# Designing a minibinder for the putative N-acetyltransferase YycN

The target is the putative N-acetyltransferase YycN from Spirochaetota.

Target sequence: MHFTIRAISPNEAEAYFSLVNEVKDEGKYLFATFRISLENIEKYIAHHYNSSNPVLGAFNGNDRLVGWIDLSPGTIQELAHVGTIGMGVKKEYRGQGIGSALLDACIEQARKIGLEKLELEVFASNAAARALYRKKGFFEEGIRLKKRKFEGHYDDVVCMGLFIND

Starting binder sequence: SSLEEIFERLHEAINILDDPEKSDEESVKSMEKLKEAFIRGGKYEMAYELDEIIKEFKDGKLTKDEVMLKIWNILATHGLRFY

Predicted structure:
């Protein structure tokens, strides 16, 4: 179980693109209805890397990207104290503490940039992610019933929050 | 679809903002087109947030890099991750 958590650099943008699409293509954990071009992913990664809020990656012992977490602060002053999280882990690497390590690093990054609260959305059916978030102190704030319809099946979206330095 | 139009206008705005050969006026125009796409797509809160970003940019309060980061955050905080 050797992995390193660090910022995803611009030269790793293609690996990020491939990983995110792989997780999306499972159809179980992320909305799967739209793909963005590699060119736009390269810009996204590069600008975040050069900011105080890089996209974080988990890299295995062969320095291959196997997980990510991103943090998006609110865009207007009344919401700027809150950050929204997105994350994923490559299927073969789940259940090995990588998601926990990504979350720990993201919470620390959020503290450093002055956020006061983290928020996320998770499919109700994603029991493993919900258990991980609860273990990290996230609490459920609500549920959007039948918000996702995919391949003829409904799923709910659970909203969770975490107060930083609480 | 309206989502496809939103992402098309997003990509155009980012490309213009990131291009050192493009003027501030060209950047503003591209962001206004993205705002119009949000409105056509019923994303009125996202349009409001973008309008505030455009005002701050015109006032010299935001760099082009800061604008791009904020635009991506609009999508993420409204559940429309661009990936």
């Amino acid at each position: 179980m050797h992995f390193t958590i660090r910022a995803i650099s611009p030269n790793e943008a293609e690996a990020y693109f491939s990983l995110v699409n792989e997780v999306k293509d499972e159809g179980k954990y992320l909305f799967a209805t739209f793909r963005i071009s590699l060119e736009n992913i390269e810009k996204y990664i590069a600008h975040h890397y050069n900011s105080s809020n890089p996209v974080l990656g988990a890299f295995n012992g062969n320095d291959r990207l196997v997980g990510w977490i991103d943090l998006s602060p609110g865009t207007i002053q009344e919401l700027a104290h809150v950050g929204t999280i997105g994350m994923g882990v490559k299927k073969e690497y789940r259940g090995q503490g990588i998601g926990s390590a990504l979350l720990d690093a993201c919470i620390e990054q959020a503290r450093k940039i002055g956020l006061e609260k983290l928020e996320l959305e998770v499919f109700a059916s994603n029991a493993a992610a919900r258990a991980l978030y609860r273990k990290k102190g996230f609490f459920e704030e609500g549920i959007r019933l039948k918000k996702r319809k995919f391949e003829g099946h409904y799923d709910d979206v659970v909203c969770m929050g975490l107060f930083i330095n609480d | 679809s309206s989502l496809e139009e939103i992402f098309e206008r997003l990509h155009e705005a980012i490309n213009i903002l990131d291009d050192p050969e493009k003027s501030d006026e060209e950047s503003v125009k591209s962001m206004e087109k993205l705002k119009e796409a949000f409105i056509r797509g019923g994303k009125y809160e996202m349009a409001y947030e973008l309008d505030e970003i455009i005002k701050e940019f015109k006032d010299g309060k935001l760099t082009k890099d800061e604008v791009m980061l904020k635009i991506w955050n609009i999508l993420a905080t409204h559940g429309l991750r661009f990936y």

All structures and binding outcomes here are computed predictions, not laboratory measurements.

## The binder's C-terminal loop

What does Y83F, which removes the hydroxyl from the binder's last residue, do to binding?

Prediction: Computed binding goes down. Binder Tyr83 rests against target Val20 and Trp68 and hydrogen-bonds to Asp70. Phenylalanine loses all of this and only grazes target Lys24 and Phe34, suggesting that the hydroxyl helps seat the ring.

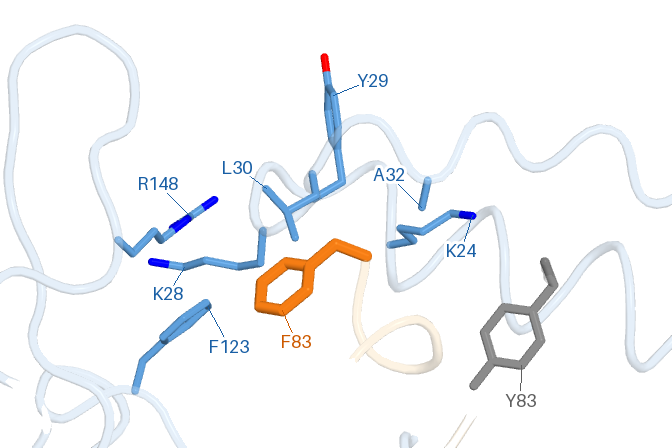
Y83F, with the old binder overlaid on the new pose, showing the old side chain in gray, the new in orange, and target residues including Lys24, Tyr29 and Leu30 in blue. These views use one predicted model apiece and draw its polar contacts as dashes; the text follows the consensus of the predictions, so the two can differ.

How does the starting design respond to N73S+R81Y+Y83G, in helix 4 and the loop?

Prediction: Predicted affinity is far lower. Binder Arg81 gives up a salt bridge to target Asp70 and a hydrogen bond to the Ile85 backbone, while glycine cannot replace the terminal ring. Binder Ser73 only brushes target Ser72, where asparagine packed. The loop losses are plausible causes, though no mutation is isolated.

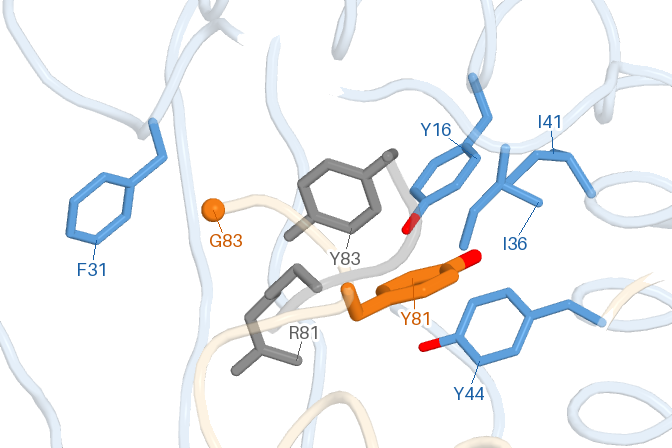
R81Y+Y83G near target Tyr16, Ile36, Ile41 and Tyr44, with the old binder overlaid on the new pose.

What if the same regions receive K70Y+R81L+F82Y instead?

Prediction: This variant has much weaker predicted binding. Binder Tyr70 loses lysine's hydrogen bond to the target Thr75 backbone, and binder Leu81 makes no lasting contact. The pose shifts, with binder Tyr82 bonding to target Asp70 instead of packing against Ile36, Ile41 and Tyr44. That neutral bond may be a poor substitute for arginine's salt bridge.

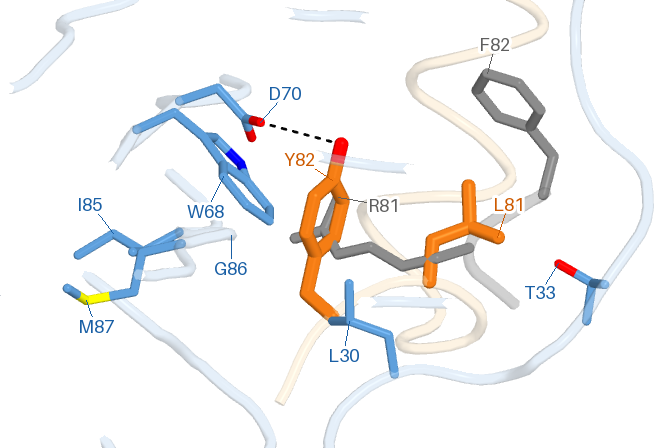
R81L+F82Y near target Trp68, Asp70 and Ile85, with the old binder overlaid on the new pose.

## Helices 1 and 4 and the adjoining loop

What comes of H11E+W72Y+N73S, spanning helices 1 and 4?

Prediction: Predicted affinity is higher, making this the best design so far. Where binder His11 lay against target Asn40, glutamate also reaches target Ile36 and hydrogen-bonds to both the side chain and backbone of Ser37, a natural role for a carboxylate. Binder Tyr72 keeps tryptophan's contacts with target Tyr44 and His47 but drops Lys43 and His48. Binder Ser73 bonds to the target Pro73 backbone, and binder Asn15 gains bonds to target Asn40 and Lys43. The added hydrogen bonds may explain the gain, but the mutations share the credit.

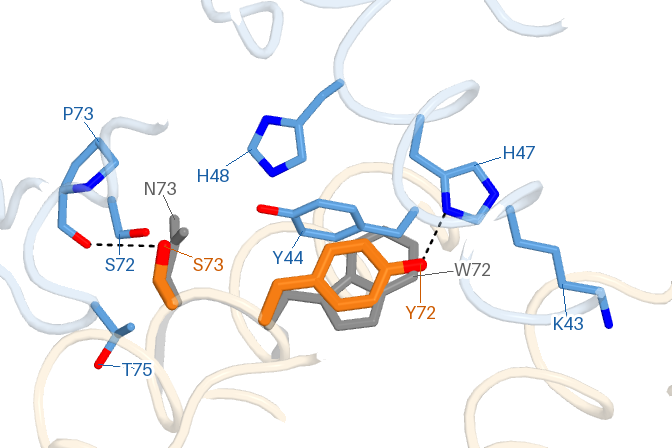
W72Y+N73S beside target Tyr44, His47, Ser72 and Pro73.

With those three mutations retained, what does F7Y in helix 1 do?

Prediction: Computed binding goes up, and this variant becomes the best design so far. Either ring lies against target Phe34 and Ile36, so local contacts do not explain the difference. The benefit may be indirect: binder Tyr83 recovers its packing with target Trp68 and its hydrogen bond to Asp70.

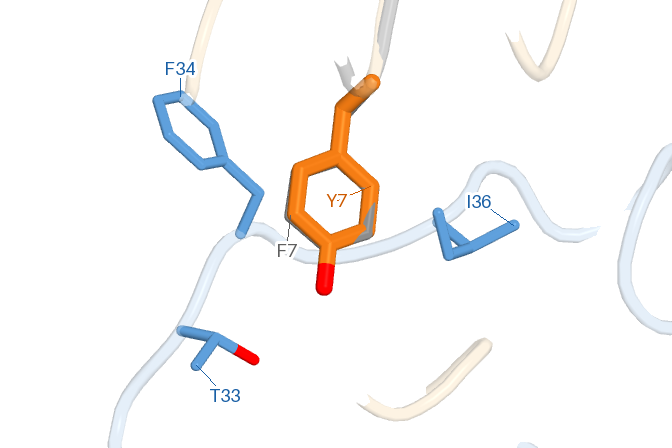
F7Y beside target Thr33, Phe34 and Ile36.

Building on F7Y+H11E+W72Y+N73S, how does the loop mutation F82P fare?

Prediction: Predicted binding is weaker. Binder Phe82 spans target Ile36, Asn40 and Tyr44, whereas proline reaches only Ile36. Its small ring probably covers this largely hydrophobic patch less well.

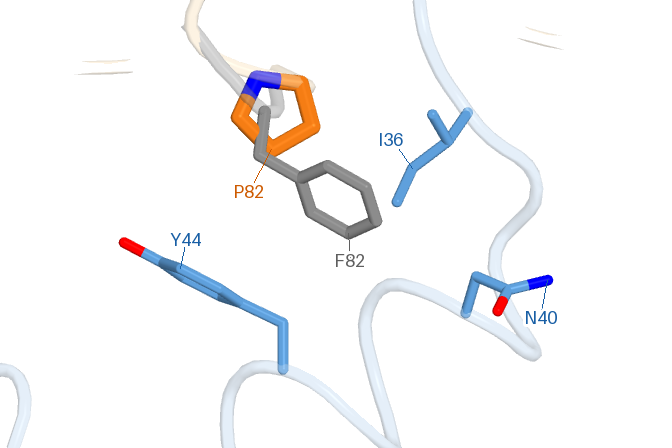
F82P with target Ile36, Asn40 and Tyr44.

What happens when S73L places a hydrophobic side chain in helix 4?

Prediction: Computed binding goes down sharply. Leucine touches target Ser72, Pro73 and Thr75 but cannot make serine's hydrogen bond to the Pro73 backbone. Binder Asp18 and Lys70 also lose their bonds to the target, suggesting that the extra bulk disturbs the wider fit.

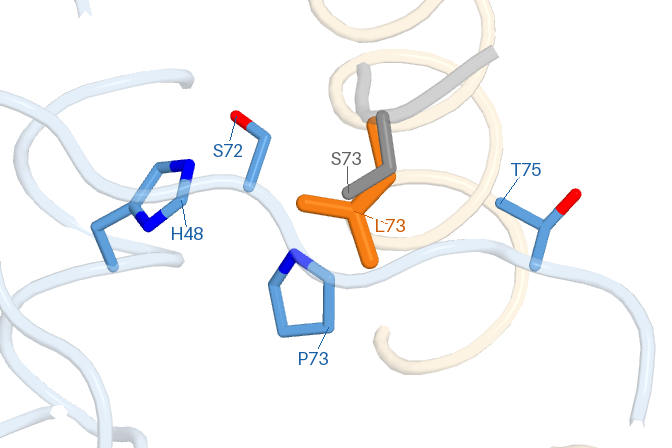
S73L among target His48, Ser72, Pro73 and Thr75.

And I74H, one position along the helix?

Prediction: The result is a much lower predicted affinity. Binder Ile74 sits against target Thr75, which the more polar histidine hardly contacts, and binder Glu49 loses its hydrogen bond to that same threonine. An aliphatic side chain seems to help hold these surfaces together.

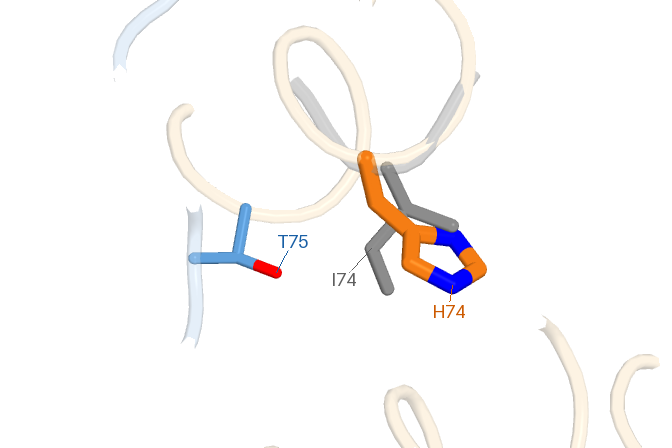
I74H next to target Thr75.

How does L69I+F82P+Y83F, in helix 4 and the loop, affect binding?

Prediction: Predicted binding is far weaker. Binder Ile69 keeps contact with target His47 but trades His48 for Tyr44. Binder Pro82 moves to target Lys24 and Phe34, while binder Phe83 leaves target Val20, Trp68 and Asp70 for Ile36, Ile41 and Tyr44. Helix 1 also loses packing against target Phe34 and Ile36. The rearrangement cannot be assigned to one mutation.

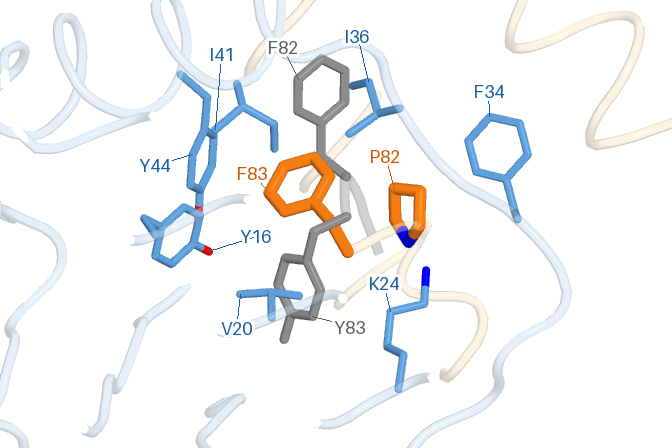
F82P+Y83F near target Lys24, Phe34, Ile36, Ile41 and Tyr44.

What follows from T77Y, a larger side chain in helix 4?

Prediction: Predicted affinity is lower. Binder Thr77 only skims the surface, whereas tyrosine meets target Pro73, Gly74, Val82 and Thr84 and hydrogen-bonds to the Gly74 and Val82 backbones. These added contacts leave the decline unexplained.

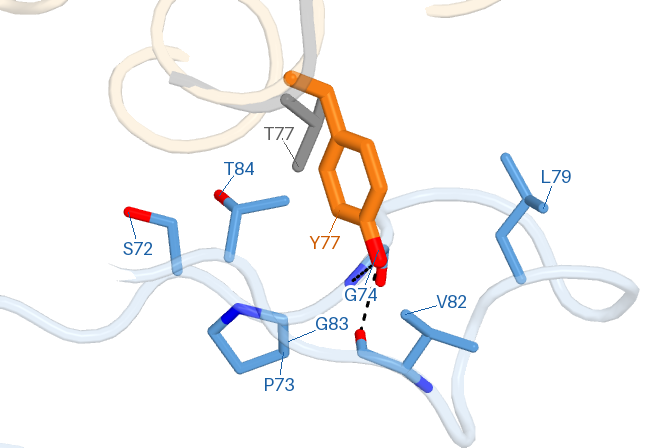
T77Y with target Pro73, Gly74, Val82 and Thr84.

## The loop, helix 3 and the start of helix 4

What is the effect of R81N, which puts a neutral amide in the loop?

Prediction: Computed binding goes down. Binder Asn81 keeps neither the salt bridge to target Asp70 nor the hydrogen bond to the Ile85 backbone. This single mutation suggests that the site calls for arginine's reach and charge as well as polarity.

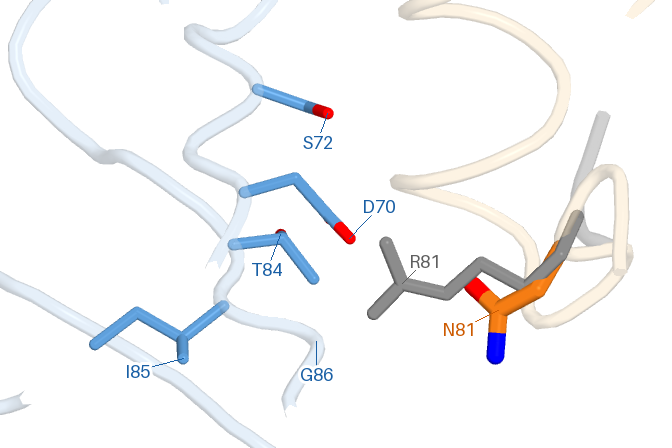
R81N near target Asp70, Thr84 and Ile85.

What about E45Q+E52R+F82P, which combines two helix 3 mutations with the loop proline?

Prediction: The combination gives weaker predicted binding. Binder Gln45 grazes target Ile76, which glutamate did not steadily contact. Binder Arg52 stays against target Ile76 and adds a salt bridge to Glu78. Binder Pro82 retains packing with target Ile36 and Tyr44 and gains a backbone hydrogen bond with Ile36, but loses Asn40. Given its effect alone, the proline is a likely contributor.

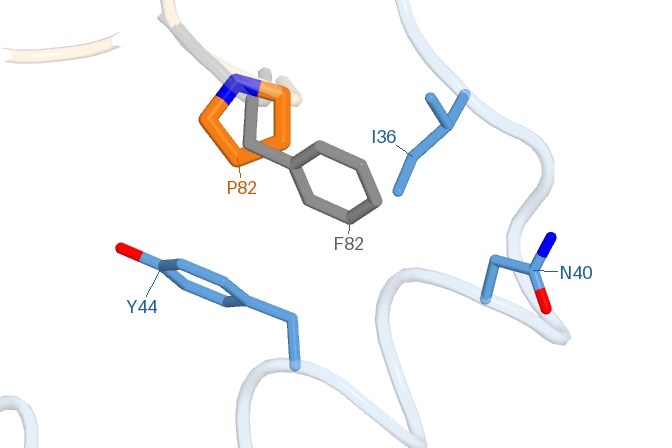
F82P beside target Ile36, Asn40 and Tyr44.

How does E52R+D65Y+Y83F compare with the best design so far?

Prediction: Predicted affinity is essentially unchanged, and the mutations are not kept. Binder Arg52 again pairs with target Glu78. In helix 4, where aspartate made only slight contact, binder Tyr65 leans on target His47 and bonds to the backbones of His47, Asn50 and Ser51. Binder Phe83 holds on to target Val20 and Lys24 but loses Trp68 and Asp70. Gains and losses may cancel.

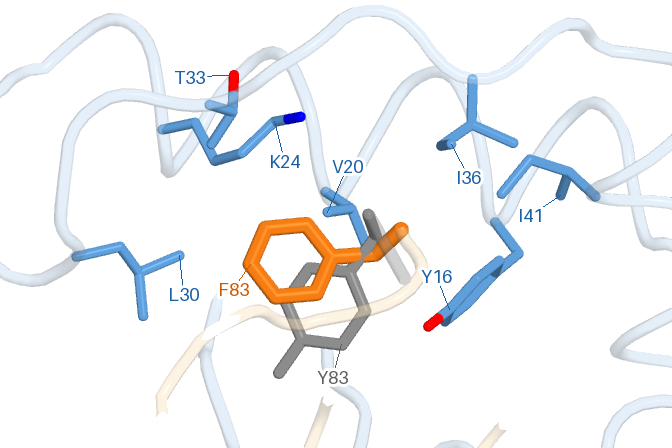
Y83F near target Tyr16, Val20 and Lys24.

What if the combination is E52R+R81S+Y83F?

Prediction: Computed binding goes down steeply. Binder Arg52 keeps the contact with target Ile76 but forms no salt bridge, binder Ser81 finds no stable partner, and binder Phe83 settles among target Tyr16, Phe17, Val20 and Ile41. Both loop links to target Asp70 are gone, which may account for the size of the drop.

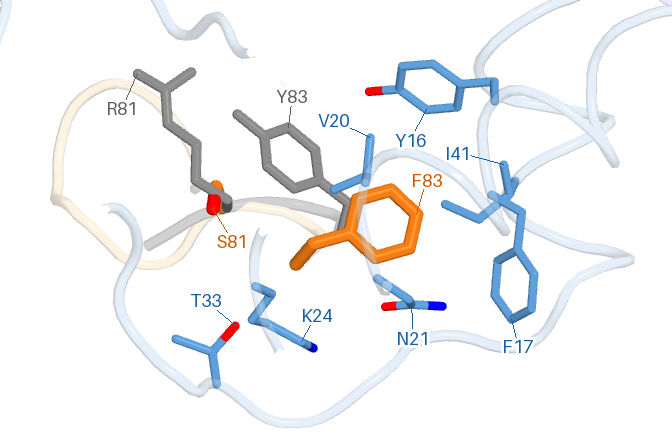
R81S+Y83F with target Tyr16, Phe17, Val20 and Ile41.

What does L69P do in helix 4?

Prediction: Predicted binding is much weaker. Binder Leu69 nestles against target His47 and His48, while proline has no persistent target contact. Neighbouring binder Lys70 also loses its bond to the target Thr75 backbone, possibly because proline, lacking a backbone NH, distorts the helix.

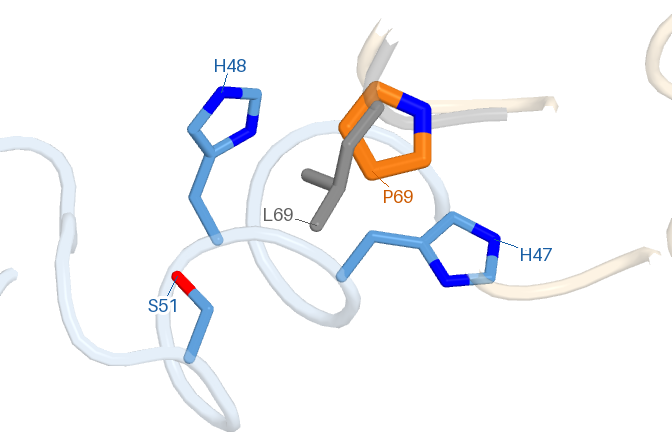
L69P beside target His47, His48 and Ser51.

## The whole interface

The best design overall carries F7Y+H11E+W72Y+N73S. Its predicted affinity is higher than that of the starting design, and its interface is confidently modelled.

Final binder sequence: SSLEEIYERLEEAINILDDPEKSDEESVKSMEKLKEAFIRGGKYEMAYELDEIIKEFKDGKLTKDEVMLKIYSILATHGLRFY

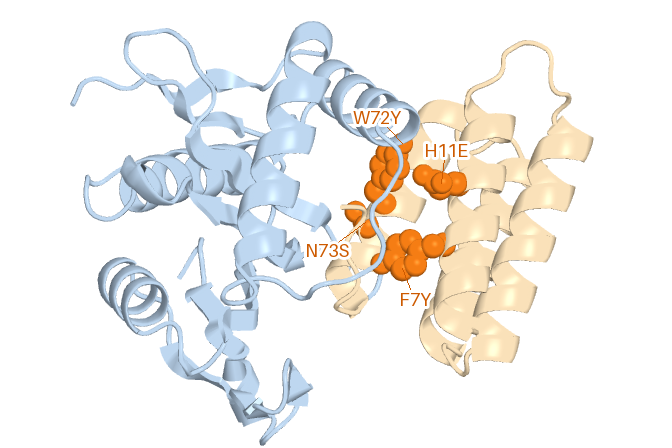
The final complex, with the target in pale blue, the binder in pale orange and the side chains of F7Y+H11E+W72Y+N73S as orange spheres.

In the binder's loop, the predictions favor a long, positive Arg81 and a hydroxyl-bearing Tyr83, both engaging target Asp70. Between them, the aromatic binder Phe82 covers target Ile36 and Tyr44.

On helix 1, they favor binder Tyr7 over phenylalanine against target Phe34 and Ile36. They also favor, as a set, a carboxylate at binder position 11 for target Ser37, tyrosine at 72 for target Tyr44 and His47, and a small hydrogen-bond donor at 73 for the target Pro73 backbone. The aliphatic binder residues Leu69 and Ile74 complete the fit against target His47, His48 and Thr75.

The predictions argue against breaking the links to target Asp70 and, in the binder, against proline at 69 or 82, leucine at 73, histidine at 74 and tyrosine at 77, even where these mutations add contacts.